Engineer: The target is a GNAT family acetyltransferase from Reyranella: MKDLVIRSAGPDDTAAISALVQRTVRISNGKDYQAQAIELIVANFAADKVGQRMAERDVFVCQQGDRVVGTIALGGDRLRSLFVDPELQQVGVGARLVAHLEAHARKVGVRELSLSSSLTARGFYERLGYRLIELQEHDGVSTFLMAKVLG

The starting design is a 93-residue minibinder: MSEEERRRELERRAEKAVKELFREAREAGIDIKDPEALLDLVIDYIDEVLPEDERLEFQFALIDAAFKYMEEEGAKEGLEGAFREVVRRRRRR

A model of the two together, with the target as the first chain:
Amino acid sequence: MKDLVIRSAGPDDTAAISALVQRTVRISNGKDYQAQAIELIVANFAADKVGQRMAERDVFVCQQGDRVVGTIALGGDRLRSLFVDPELQQVGVGARLVAHLEAHARKVGVRELSLSSSLTARGFYERLGYRLIELQEHDGVSTFLMAKVLG
Amino acid sequence: MSEEERRRELERRAEKAVKELFREAREAGIDIKDPEALLDLVIDYIDEVLPEDERLEFQFALIDAAFKYMEEEGAKEGLEGAFREVVRRRRRR
Repeated sequence: MKDLVIRSAGPDDTAAISALVQRTVRISNGKDYQAQAIELIVANFAADKVGQRMAERDVFVCQQGDRVVGTIALGGDRLRSLFVDPELQQVGVGARLVAHLEAHARKVGVRELSLSSSLTARGFYERLGYRLIELQEHDGVSTFLMAKVLG
Repeated sequence: MSEEERRRELERRAEKAVKELFREAREAGIDIKDPEALLDLVIDYIDEVLPEDERLEFQFALIDAAFKYMEEEGAKEGLEGAFREVVRRRRRR
């Protein structure tokens, strides 16, 4: 049985989170986009950029042993930046990270957690009890604003 | 709307956004034949203008549109070097 531990992340985790996100972006998008485009996006998840974003958010990681295999963040009342190692997407890391974030959000007084979802992620969040609030258009990009009332 | 139709819509909107971004850059005196400058503009646009939506599919569409623009405008020469330099600089940040 694999030991999966979810915990708060701090500045010492920046390099590991960067590596996770960069690996996930390369693997999950490698067949759909040009290598040059992938590497430009990957570079924008380098450790200093990740650290800048972490400074404004409550960040959590999922570890398997010493390896970070997932991350999620709370920014205000918004669920942000859920990334899960593709090799572990079948074991529920994403759902566990969301549950941990929801417990934390309740503790810090967030009554309703919201997020913007792509079409492909909508089903995942619906299974976790998020409901569609509205279809948003922002500079020509459609998103699904989804929310869940936290009891 | 099917996944393919939505993808094509993102591509069209990304092309429109890139053309407007580079038109504004030209008016501001940026050399639109300099692929390094254009790549920096697109990445900065992604970083600073789209903070509420972290969806990667639009970010990729913007970069692909920028590559297409540069090829059509004759900025192919030096593009691989510019790409490597932008990646190198941003990896250190």

Where do they meet?

Analyst: The binder's third helix lies against a helical stretch of the target carrying A37, L40 and I41, and its second and fourth helices also reach L40. A binder loop meets the target's strands around S81 and T143. Every structure and outcome here comes from computation, and none reflects a measured affinity.

Engineer: Call the running best the parent sequence. What happens with V49I and I63R together?

Analyst: Binder V49 has no steady contact, while I63 rests on target A37, L40 and I41. The mutant is a predicted loss, and it cannot be placed on the target with confidence. A long, charged arginine probably suits that nonpolar patch poorly, though the pair does not isolate it.

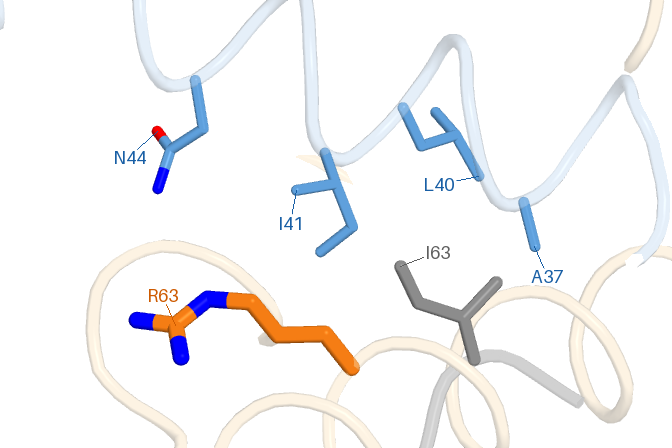
I63R overlaid on the parent sequence's pose, with the old side chain gray, the new one orange, and target A37, L40, I41 and N44 blue. Dashes in these pictures mark polar contacts in a single prediction; the text goes by what most predictions agree on, which may be fewer bonds.

Engineer: What about R55Y, in the loop?

Analyst: Binder R55 lies against target S118 and T143. The prediction is essentially unchanged, so arginine stays. Tyrosine touches target V141 and T143, and binder E54 gains a salt bridge to target R80, apparently an even trade.

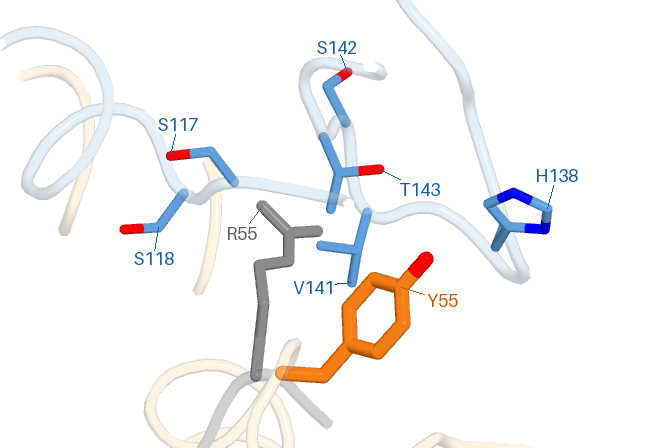
R55Y near target S118, V141 and T143.

Engineer: And reversing the charge with R55E?

Analyst: Replacing the same arginine, beside target S118 and T143, again computes as neutral and is not kept. Glutamate only grazes target S116 and T143, which suggests that this design depends little on the charge there.

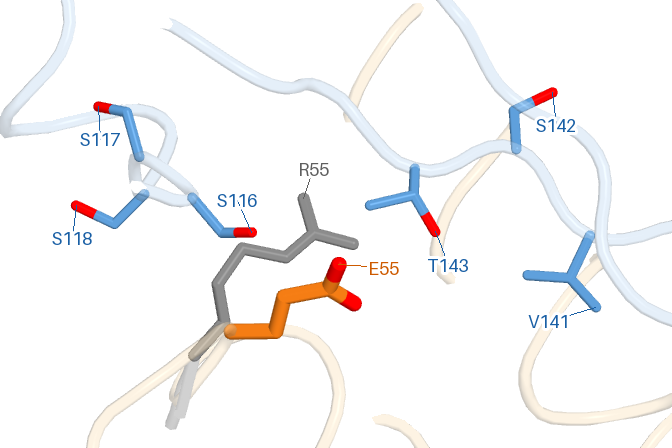
R55E near target S116, S118 and T143.

Engineer: What does F60I do?

Analyst: Binder F60, on the third helix, sits among target N29, Y33, A37, I38 and I41. The mutation gives a large predicted gain and enters the parent sequence. Isoleucine touches the same residues, but the pose shifts. Binder R7 gains a salt bridge to target D32 and binder Y45 a hydrogen bond to target D139, while binder D47 loses its links to target N44 and K49. A smaller hydrophobic side chain may let the whole binder seat better.

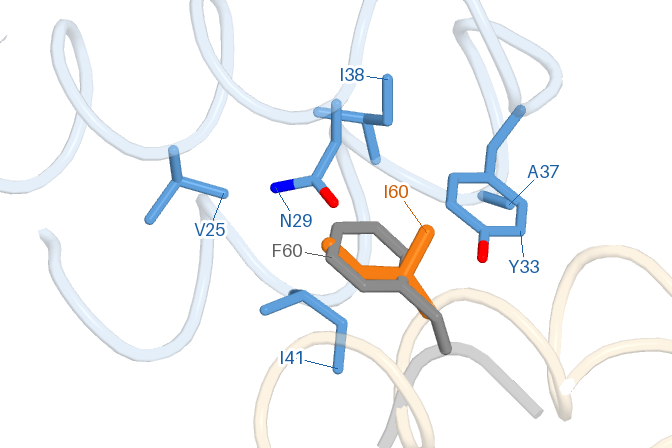
F60I among target N29, Y33, A37, I38 and I41.

Engineer: How does A17Q with L39K fare?

Analyst: Binder A17 just brushes target D139, as binder L39 does target L40. The pair is computed to be strongly unfavorable. Q17 remains marginal and K39 lies against target L40, while binder L10, L50 and I60 lose contact with target V141, H138 and A37, respectively. Charge beside a leucine or extra bulk at position 17 could be disturbing the helices.

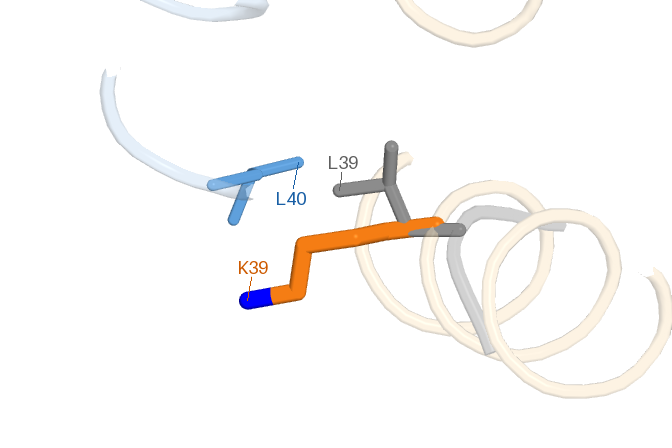
L39K beside target L40.

Engineer: What about a larger ring, F83W?

Analyst: Binder F83, on the fourth helix, spans target Q36, E39 and L40. Tryptophan brings a predicted loss. It keeps only the Q36 contact, so the bigger ring probably cannot lie along the target helix in the same way.

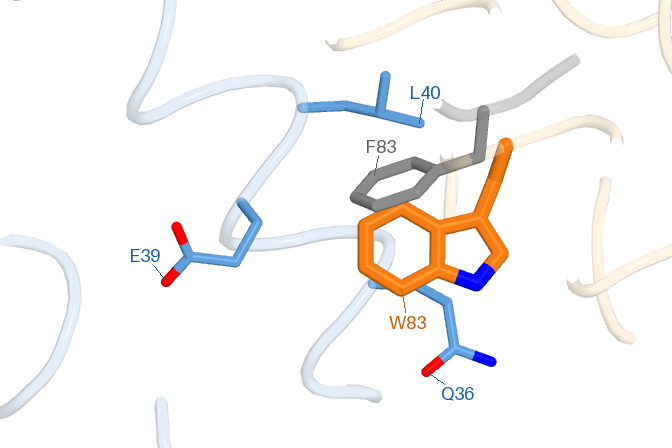
F83W with target Q36, E39 and L40.

Engineer: And E11L with I63V?

Analyst: Binder E11 touches target Y33, and binder I63 covers target A37, L40 and I41. This mutant is computed to be favorable, and both mutations carry forward. Each new residue keeps the same partners, and binder R91 now reaches target A46. Leucine may suit the tyrosine ring better than glutamate, or valine may fit its patch more easily, but the credit cannot be divided.

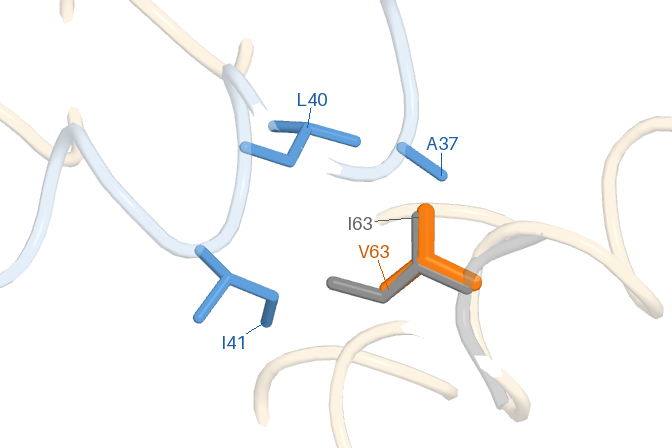
I63V against target A37, L40 and I41.

Engineer: Does E3D change anything?

Analyst: Binder E3 only skims target T120. The computed result is about level, and E3 stays. The shorter aspartate has no steady contact, consistent with a position at the fringe of the interface.

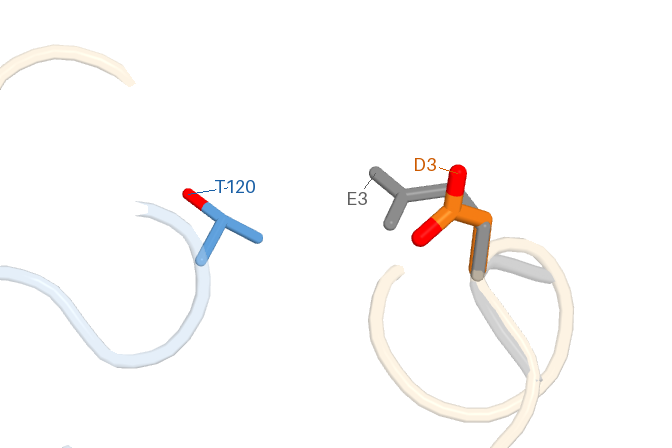
E3D near target T120.

Engineer: What of F83L with R93E?

Analyst: Binder F83 rests on target Q36, E39 and L40, while R93 grazes target K49 and Q52. A large predicted loss follows. Neither new residue holds a contact, and binder R90 loses its hydrogen bond to the backbone of target L40. Removing the ring seems the likelier cause, since it made the firmer contacts, but the charge reversal may contribute.

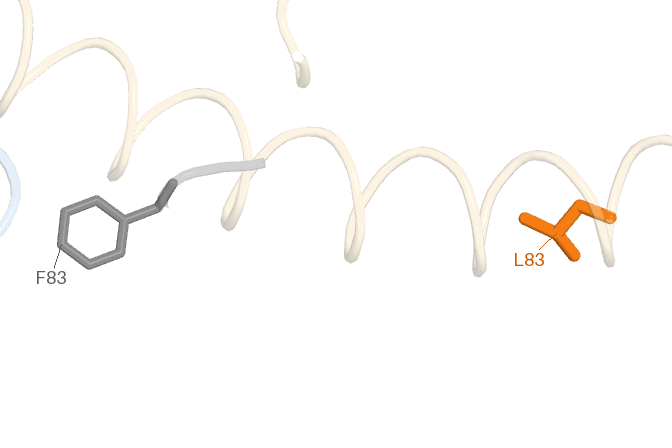
F83L, with the parent binder overlaid on the mutant's pose.

Engineer: R90K keeps the charge. How does it compare?

Analyst: Binder R90 hydrogen-bonds to the backbone of target L40, lies over A43 and N44, and has a backbone hydrogen bond with target K49, whose like charge is close. Lysine is computed to be unfavorable. It touches target L40 and hydrogen-bonds to N44 instead, and binder R91 leaves target A43 and A46. Arginine's broad guanidinium group appears to offer something that charge alone does not.

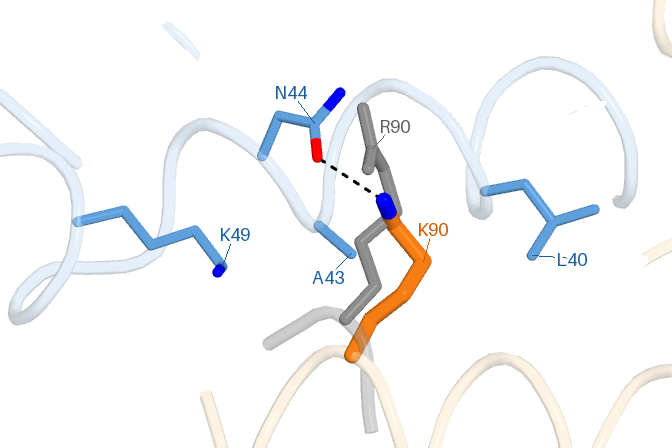
R90K with target L40, A43, N44 and K49.

Engineer: What happens with L10I and Q59M?

Analyst: Binder L10 contacts target V141, and binder Q59 contacts target I41. The predicted loss is large. M59 stays on I41, but the pose shifts, I10 merely brushes target Y33, and binder R13 loses its hold on target G140. Branching near the backbone at position 10 might displace the first helix, though either mutation could be responsible.

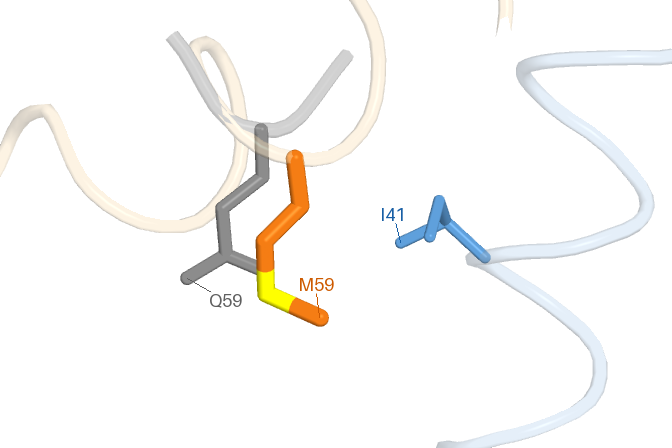
Q59M beside target I41.

Engineer: And A61G with R90Q?

Analyst: Binder A61 sits against target Y33, and R90 reaches target L40, A43, N44 and K49. Together the mutations are computed to be highly unfavorable. Glycine hardly reaches Y33, while glutamine hydrogen-bonds to N44 and keeps the backbone bond with K49 but lacks the one to L40. Glycine also tends to destabilize helices, so both changes plausibly cost something.

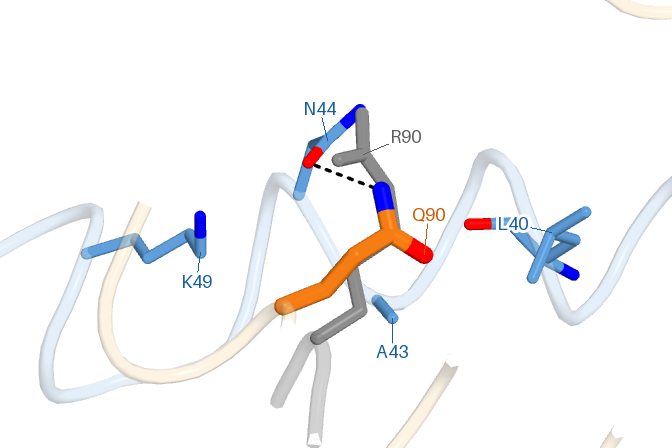
R90Q with target L40, A43, N44 and K49.

Engineer: How about I43V with V86F?

Analyst: Both binder positions face target L40, with I43 grazing it and V86 resting on it. The result is a large predicted loss. Both new side chains contact L40, but binder F67 and V87 lose it, and R90 loses its hydrogen bond there. The phenylalanine may crowd its neighbors away, although it is not tested alone.

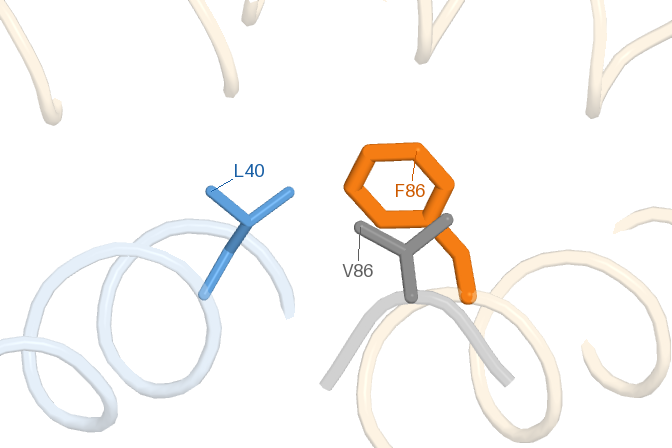
V86F beside target L40.

Engineer: What do A61F and R93Y give?

Analyst: Binder A61 touches target Y33, and R93 lies at the edge of target K49 and Q52. This mutant is computed to be strongly unfavorable. No reliable pose emerges, so its contacts cannot explain why. One possibility is that a ring at position 61 has no room beside Y33.

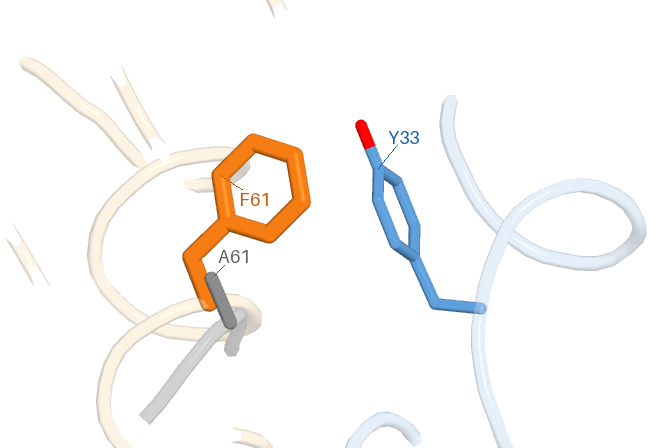
A61F beside target Y33.

Engineer: And I60Q by itself?

Analyst: Binder I60 is surrounded by target N29, Y33, A37, I38 and I41. Glutamine causes a large predicted loss, leaving the binder's placement uncertain. Burying a polar amide in this mostly nonpolar site is probably costly. Taken with the phenylalanine comparison, this suggests a preference for a compact hydrophobic residue.

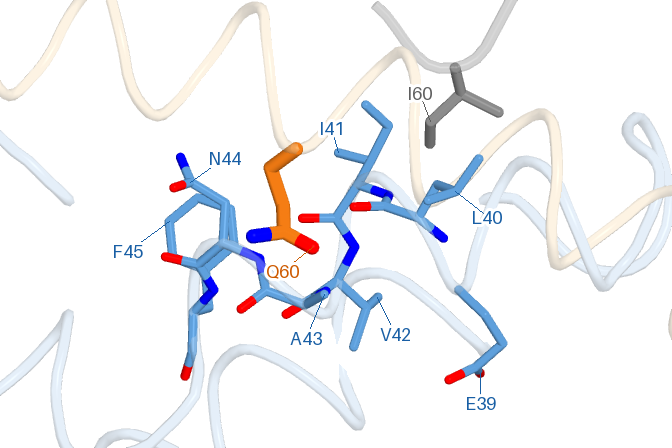
I60Q overlaid on the parent sequence's pose, with target L40, I41, N44 and F45.

Engineer: What does R55Y do in the current parent sequence?

Analyst: Binder R55 now touches target H138 and T143, hydrogen-bonding to the latter. Here the mutation is a predicted gain and is kept. Tyrosine lies against target V141 and T143 and retains the hydrogen bond, while binder E54 settles onto target S117 and T143, although binder E52 loses its salt bridge to target R57. In the starting design, tyrosine lacks that hydrogen bond, so the intervening pose shift may be what makes it useful.

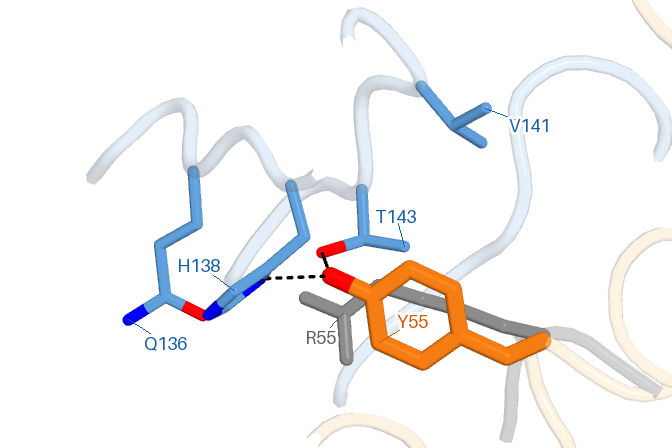
R55Y near target H138, V141 and T143.

Engineer: What about V86M?

Analyst: Binder V86 rests on target L40. The prediction hardly moves, and valine stays. Methionine keeps that contact, while binder R90 leaves target A43 and the like charge of K49. A flexible nonpolar chain seems to be tolerated without adding much.

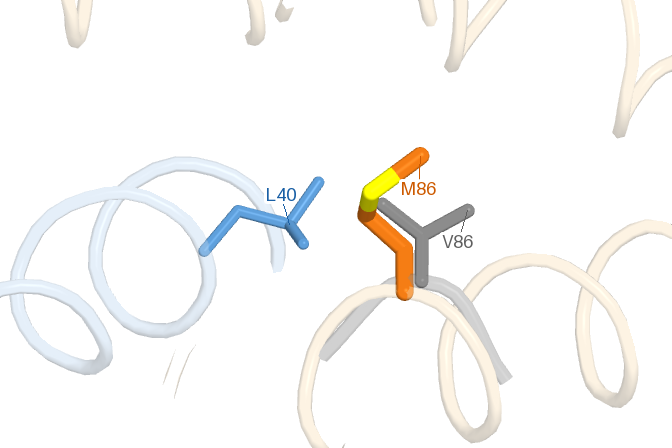
V86M beside target L40.

Engineer: And V49I alone?

Analyst: Binder V49 now touches target H138. The mutant is computed to be neutral and is not adopted. Isoleucine keeps that contact, and elsewhere binder E52 gains salt bridges to target R53 and R57 as binder E54 leaves target S117 and T143. This tolerance points toward I63R as the problem in the earlier pair, though the parent sequence differs.

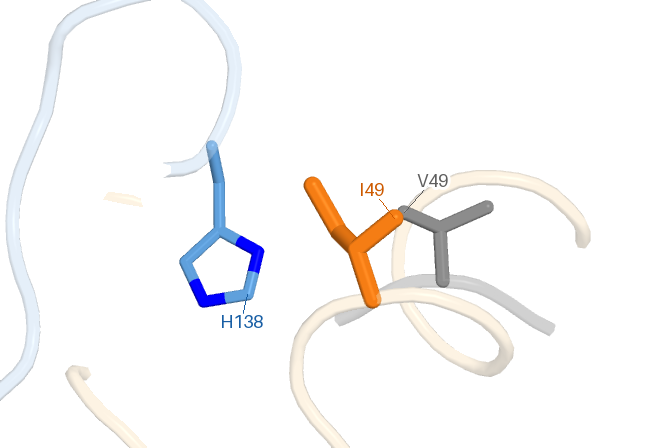
V49I beside target H138.

Engineer: Which design comes out best overall?

Analyst: The one carrying E11L, R55Y, F60I and I63V, a large predicted gain over the start with a confidently modelled interface: MSEEERRRELLRRAEKAVKELFREAREAGIDIKDPEALLDLVIDYIDEVLPEDEYLEFQIALVDAAFKYMEEEGAKEGLEGAFREVVRRRRRR

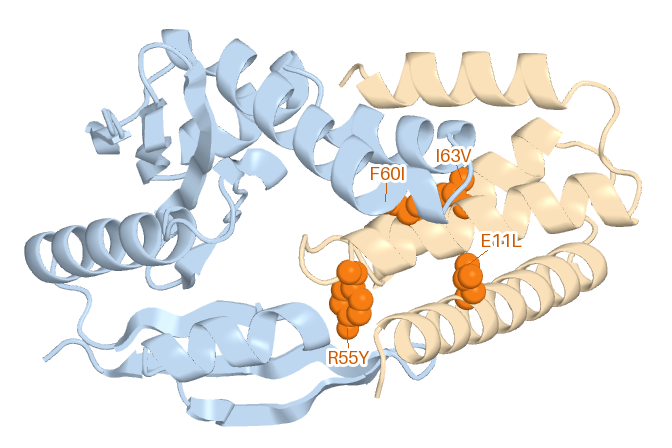
The whole final complex, with the target pale blue, the binder pale orange, and side chains that differ from the start as orange spheres.

Engineer: So what does this target want from a binder?

Analyst: The predictions favor compact hydrophobic side chains against target Y33, A37, I38, L40 and I41. The clearest case is binder position 60, where isoleucine does far better than phenylalanine or glutamine. Valine at 63 and leucine at 11 are favored as a pair.

On the fourth helix, they favor phenylalanine at 83, lying across target Q36, E39 and L40, and arginine at 90, bonding to the L40 backbone. Position 86 accepts valine or methionine. In the loop, tyrosine at 55 suits target V141 and T143, but its benefit appears only with the other retained mutations present.

They disfavor glutamine at 60, tryptophan at 83 and lysine at 90. With less certainty, because the evidence comes from paired mutations, they also argue against positive charge at binder positions 39 and 63, leucine at 83, a ring at 86, and either shrinking or greatly enlarging the alanine at 61.